An aspartate on one strand of the target, a DUF4251 domain-containing protein from Bacteroidota, offers a negative charge beside a patch of methionine, leucine and phenylalanine side chains. A 67-residue minibinder lays two helices across this site.

Target sequence: MKSKIFYALSICNLLAFSFYLFSFSKKENTKVVDFQDKIIKVRGIVVVDSLGVERVIIGSHLPEPNLSSYGSRLNSRDKVGVSGVMLYDAEGQERGGYVTDDGLGNAFLSLDSKTNMQLLLLSEPQGAAAIMLNDHDRKNTITLSTSDGNASVKLKKNDKNIKLYENEK

Starting binder: MSDEEIMEILIKIIKELRKIAMELKAEIVKKVGSGDSDEDDIEEDLQILSEVQTLIVNNILEYNALQ

Computed backbone of the complex, before any changes:
Amino acid sequence: MKSKIFYALSICNLLAFSFYLFSFSKKENTKVVDFQDKIIKVRGIVVVDSLGVERVIIGSHLPEPNLSSYGSRLNSRDKVGVSGVMLYDAEGQERGGYVTDDGLGNAFLSLDSKTNMQLLLLSEPQGAAAIMLNDHDRKNTITLSTSDGNASVKLKKNDKNIKLYENEK
Amino acid sequence: MSDEEIMEILIKIIKELRKIAMELKAEIVKKVGSGDSDEDDIEEDLQILSEVQTLIVNNILEYNALQ
């Protein structure tokens, strides 16, 4: 009688411990999908942080990807967005991107503060290229550019253009 | 109007402002790349872009205050 009760309690404890270990084991499982040797064809990718903020958006017609949680992608205009990668900070402010524009096909990379574009790299389909650096109020800027046989460096300091080279005669 | 309805409106406003900001960026890229645009014209676009970016920050803050 007493030994049967002891075995029953022991079995229950073993089952409870096994269930606990199973629950703990499930908790440790990593959900990594391996795409080695595969090509993934999608209209967009949205990377969210643990608070649900969208931090990286890869897609077309940005800033809203075709698969955005913000709803339908009805683009009824010839007005262009961009296609590529957009970056957002932890508060959801756009901080830059690496894209082509949907209209003229310019390729560009921008990096922004919360309220000012501070870095721009660009290339035009016809082969012009430029780099622009701006401080917070754009009173201090550096611009490098090349196009159609010209190359220039433009420096602005304290809202004054600084001449860095002489024109040829 | 419920907080949820206000938050949906704020998302739509943020989306439209982001669209305007990107159109401005594309226009700035065009002007910078062409090499023959007036520097004051480019600066005006950069200032408008900065003002749009500030509006987006403010709308995000309002959205987050309702969560």

All structures and outcomes here are computed predictions about the interface, not measurements. Each mutant is compared with its parent, the best design so far, and every substitution is in the binder.

What follows from K25→N, K30→H and E43→W? In helix 1, K25 forms salt bridges with target E94 and the aspartate, D112, while K30 touches target L104. In helix 2, E43 pairs with target R138.

Prediction: The modelled interface deteriorates sharply, and the binder cannot be placed reliably. Lost charge pairing is a plausible cause, though the effects cannot be separated.

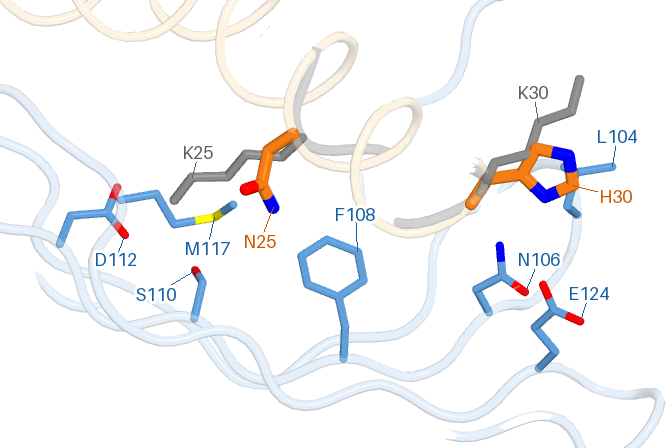
K25→N and K30→H overlaid on the parent's pose, with old side chains gray, new ones orange and target residues, including L104 and D112, blue. Only one of the repeated predictions is pictured each time, with dashes for its possible hydrogen bonds; only those that persist from model to model count as bonds in the text.

How do S34→I, E43→L and S50→T fare? The backbone of S34 hydrogen-bonds to target E124, E43 pairs with target R138, and S50 bonds to the backbone of target T115.

Prediction: This mutant is far less likely to bind, by the model. T50 keeps its bond and reaches target R138, but I34 loses steady contact and L43 cannot form a salt bridge. The binder shifts, perhaps because of these polar losses.

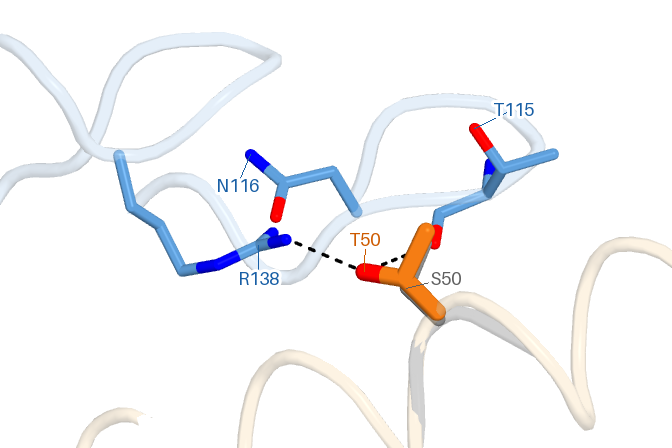
S50→T beside target T115, N116 and R138.

What does Q53→M do? From helix 2, Q53 hydrogen-bonds to target D112 and the backbone of target N116, while its own backbone bonds to target Q93.

Prediction: It is expected to hurt greatly, and no dependable binding arrangement emerges. Methionine is similar in size but lacks the amide, suggesting that this position needs a hydrogen-bond donor.

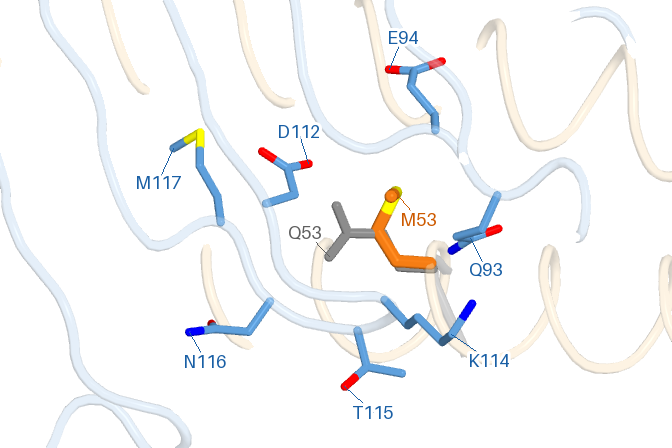
Q53→M overlaid on the parent's pose, near target Q93, D112 and N116.

What about V32→M, in helix 1, where valine rests against target L122 and M132?

Prediction: The modelled interface is about as good as before, and the parent stays. Methionine touches the same residues, so this hydrophobic patch seems to tolerate extra length without rewarding it.

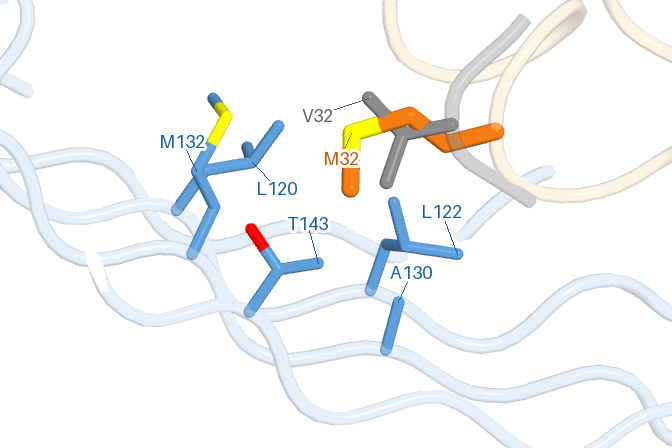
V32→M beside target L120, L122 and M132.

Does E23→W matter? This helix 1 glutamate only grazes target V80.

Prediction: Binding is about equally likely, by the model, and the substitution is dropped. Tryptophan finds no lasting partner, which probably explains the indifference.

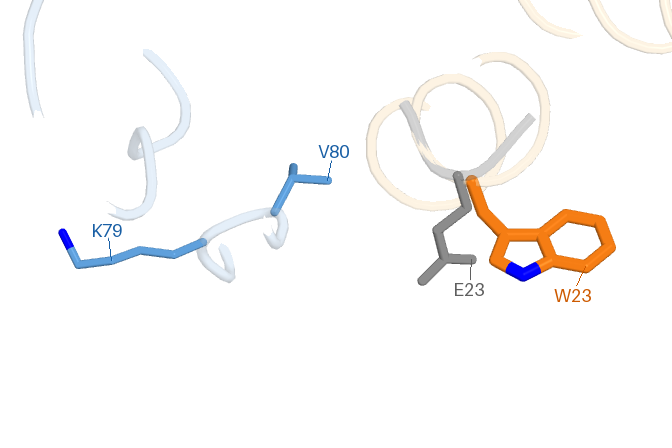
E23→W near target K79 and V80.

What happens with K15→W, Q53→N and I56→S? K15 lies against target E64, Q53 bonds to target D112 and nearby residues, and I56 touches target Q93.

Prediction: Together they are expected to hurt badly. W15 still meets target E64 and S56 bonds to target Q93, but N53 bonds to the backbone of target T115 and loses D112 as the binder moves. Asparagine may be too short, although its effect is not isolated.

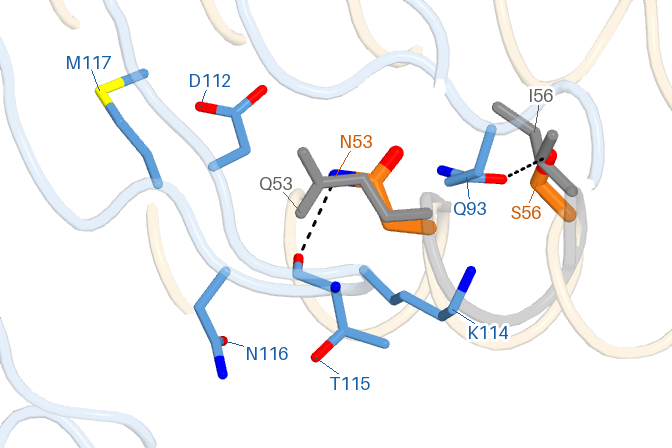
Q53→N and I56→S near target Q93, D112 and T115.

How does Q53→K compare, putting a positive charge where glutamine bonds to target D112 and N116?

Prediction: The modelled interface holds roughly level, so the parent remains. Lysine forms a salt bridge with target D112, and the binder shifts, gaining some contacts and losing others. Unlike methionine, it still engages the aspartate, which may be why it is tolerated.

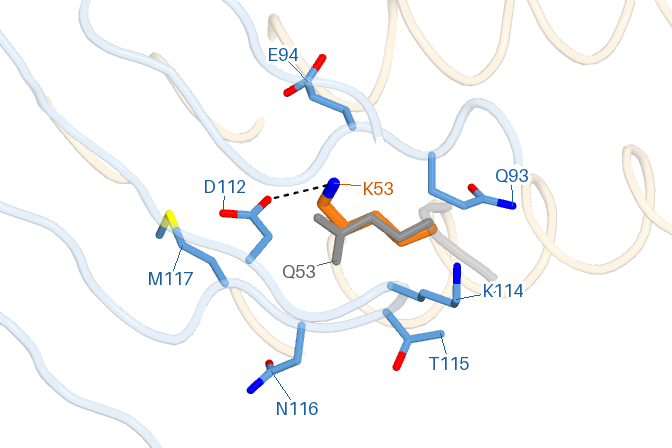
Q53→K near target E94, D112 and T115.

What comes of Y63→F, near the end of helix 2, where tyrosine has no stable contact with the target?

Prediction: The modelled interface improves, and this mutant becomes the parent. F63 settles against target L67, and binder R18 gains target P65, though some other contacts lapse. Without its hydroxyl, the ring probably suits a leucine neighbour better.

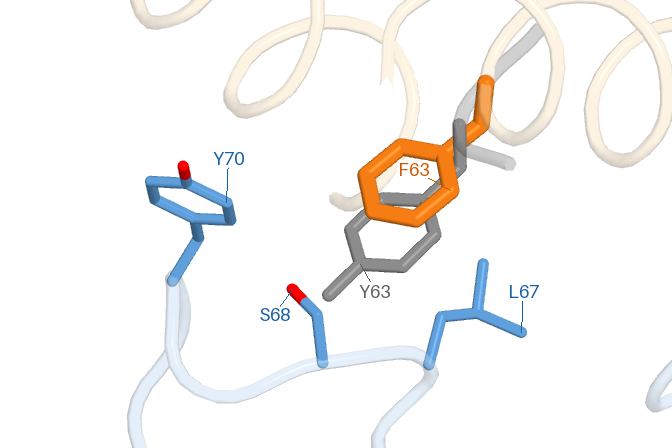
Y63→F beside target L67, S68 and Y70.

What is the effect of K30→V, I42→W and S50→Q? K30 touches target L104, I42 brushes target M132, and S50 bonds to the backbone of target T115.

Prediction: Binding becomes much less likely, by the model, which finds no convincing placement. The larger side chains at 42 and 50 might crowd the interface, but there are no contacts to confirm this.

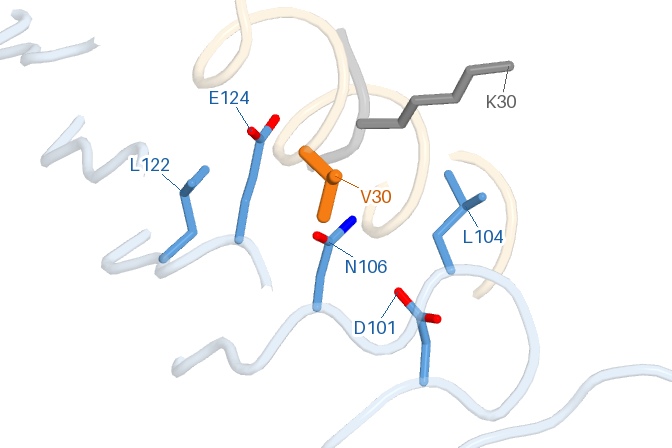
K30→V overlaid on the parent's pose, near target D101, L104 and N106.

And S50→L alone, replacing the serine that bonds to the backbone of target T115?

Prediction: The modelled interface deteriorates. Leucine leans on target T115 and N116 without that bond, while binder Q53 loses its bonds to target Q93 and D112, and binder K25 its bond to target S110. Nonpolar bulk appears to disturb the surrounding polar network.

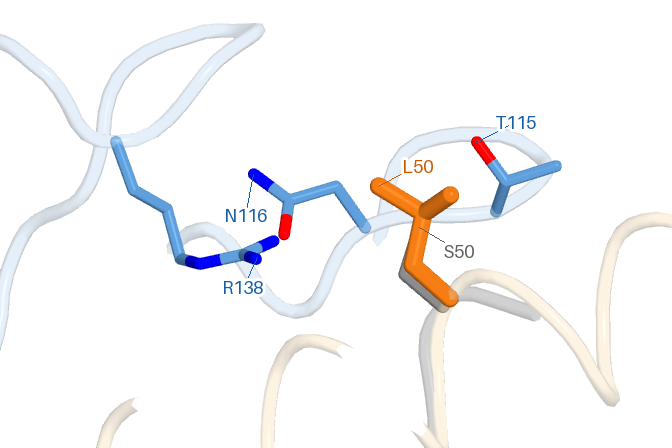
S50→L beside target T115, N116 and R138.

Where do I11→V, A26→I and L46→Q lead? I11 skims target L67 and Y70, A26 has no steady partner, and L46 lies against target R138.

Prediction: The combination is expected to help, and all three pass into the new parent. V11 remains in light contact, I26 reaches target V82 and D101, and Q46 hydrogen-bonds to target N134 while retaining R138. The added packing, the new bond or both could be responsible.

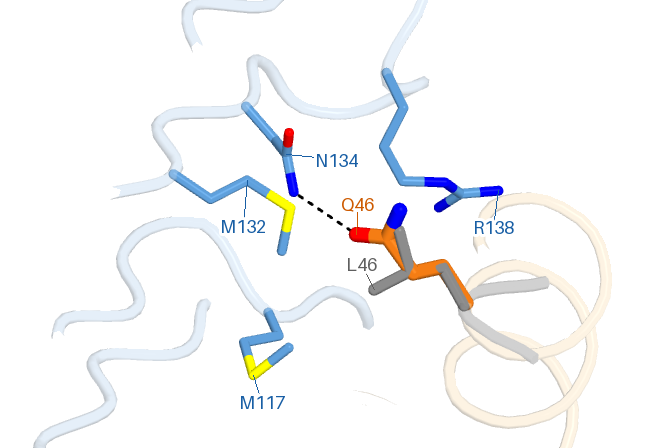
L46→Q near target M132, N134 and R138.

What does K25→N do by itself? In this parent, the lysine pairs with target D112, bonds to target S110 and touches target M117.

Prediction: The mutant is far less likely to bind, by the model, and has no reliable position on the target. Short, neutral asparagine presumably cannot replace lysine's reach and charge.

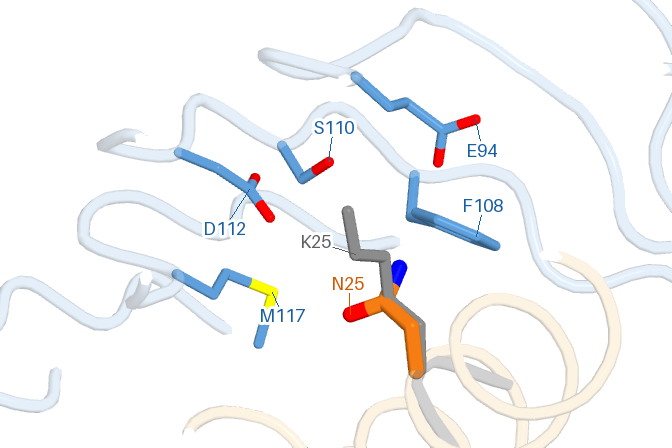
K25→N overlaid on the parent's pose, near target S110, D112 and M117.

How do V29→A, Q46→L and Q53→R combine? V29 nestles among target N106, F108, L120 and L122, Q46 bonds to target N134, and Q53 to target D112.

Prediction: Little net change is expected, and the parent is kept. A29 retains only target F108, L46 touches target M117, M132 and R138, and R53 forms salt bridges with target E94 and D112. Gains may offset losses.

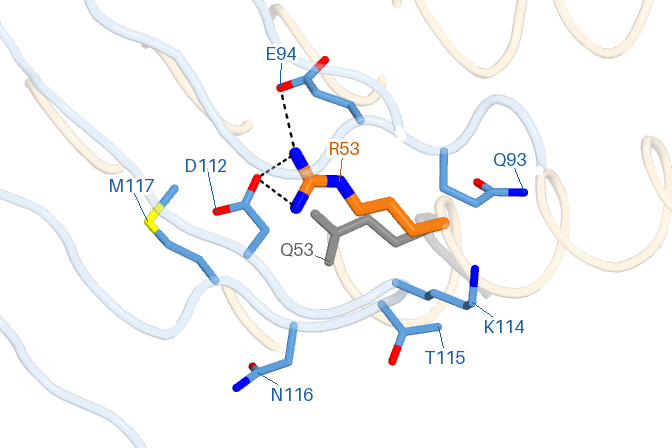
Q53→R near target E94, D112 and T115.

What results from K15→S, in helix 1, where lysine now makes only glancing contact with target E64, S72 and L74?

Prediction: Binding is more likely, by the model, and S15 is carried forward. Serine hydrogen-bonds to target E64 and S76 and touches target L74, while binder E4, V11 and K19 gain contacts. A smaller side chain may let the helix sit closer.

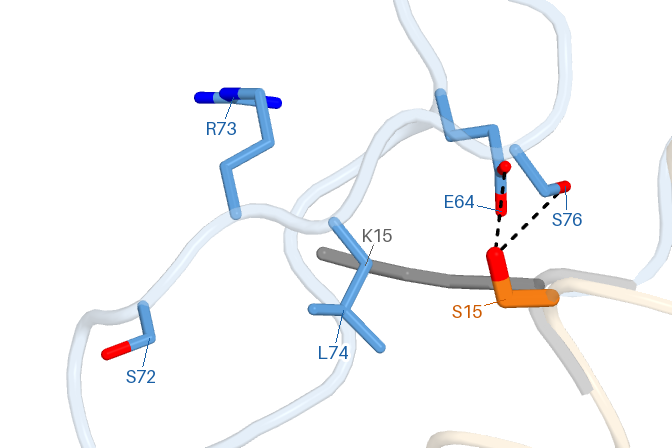
K15→S beside target E64, L74 and S76.

How does V32→K fare, given that valine contacts target L122 and M132?

Prediction: The modelled interface deteriorates severely, leaving no trustworthy arrangement. Since methionine is tolerated here, the likely problem is burying a charge in a hydrophobic patch, more than length.

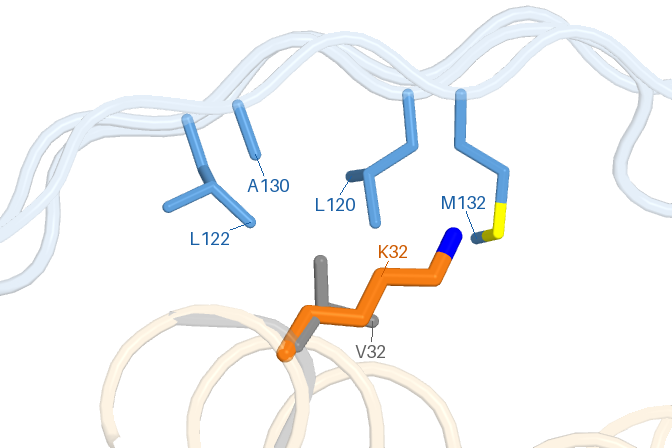
V32→K overlaid on the parent's pose, near target L122 and M132.

What about E23→A, E43→D and Q53→M? E23 now rests on target V80, E43 pairs with target R138, and Q53 bonds to target D112.

Prediction: These are expected to hurt greatly, and the binder's placement becomes uncertain. Q53→M could suffice, given its effect alone in an earlier parent, so the other substitutions cannot be judged.

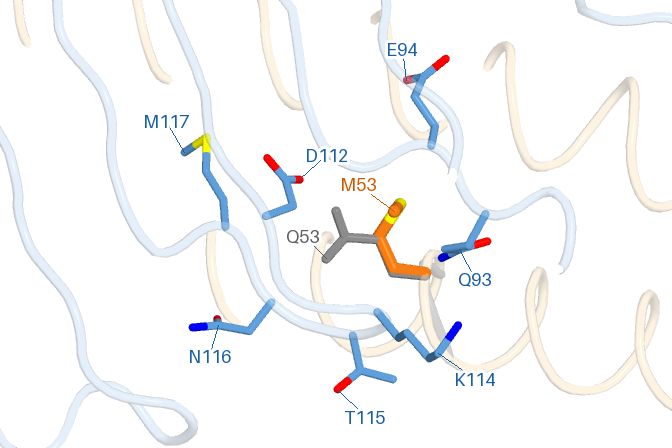
Q53→M overlaid on the parent's pose, beside target D112, T115 and N116.

What does the charge reversal E8→K do, early in helix 1, where glutamate lies against target Y70?

Prediction: The modelled interface is essentially no better or worse, and the parent stands. K8 has no steady contact, and binder E4 loses its backbone bond to target Y70, suggesting that these peripheral contacts contribute little.

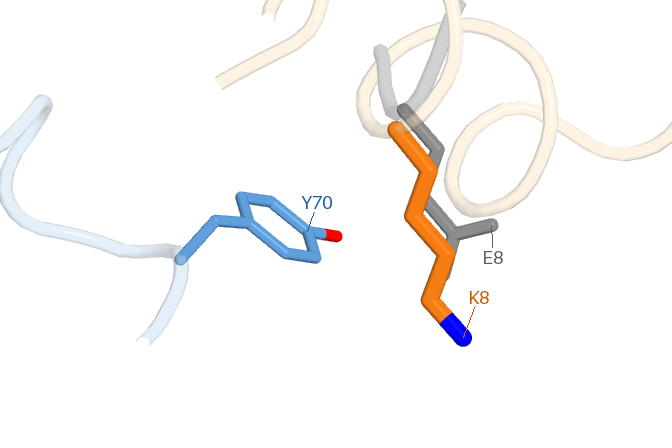
E8→K near target Y70.

The best design carries I11→V, K15→S, A26→I, L46→Q and Y63→F. Its interface is confidently predicted, and by the model it is far more likely to bind than the starting binder.

Final binder: MSDEEIMEILVKIISELRKIAMELKIEIVKKVGSGDSDEDDIEEDQQILSEVQTLIVNNILEFNALQ

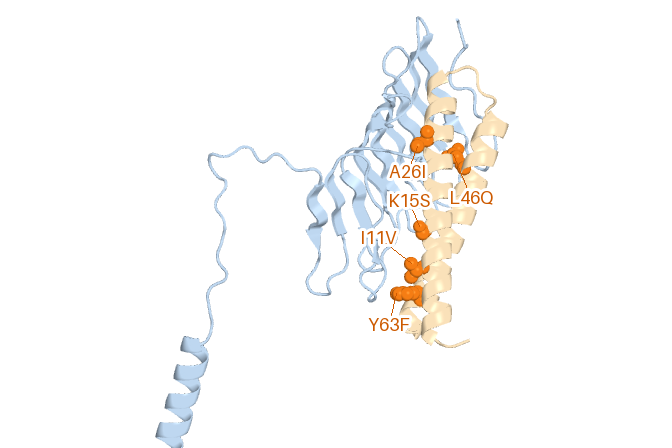
The final complex, with the target pale blue, the binder pale orange and side chains that differ from the start as orange spheres.

The predictions favor a binder that engages target D112 from both helices, with lysine at 25 and a long hydrogen-bond donor at 53. Glutamine or lysine serves at 53, as does arginine in the one combination tried. Nearby, serine at 50 appears to support the polar network. Nonpolar side chains at 29 and 32 cover the patch around target L122, and glutamate at 43 pairs with target R138, although positions 29 and 43 are never changed alone.

Around this core, the predictions favor a small polar residue at 15, phenylalanine at 63 and, as a group, valine at 11, isoleucine at 26 and glutamine at 46. They argue against asparagine at 25, methionine at 53, leucine at 50 and lysine at 32, each of which either removes a polar partner from the target or puts a charge against its hydrophobic surface.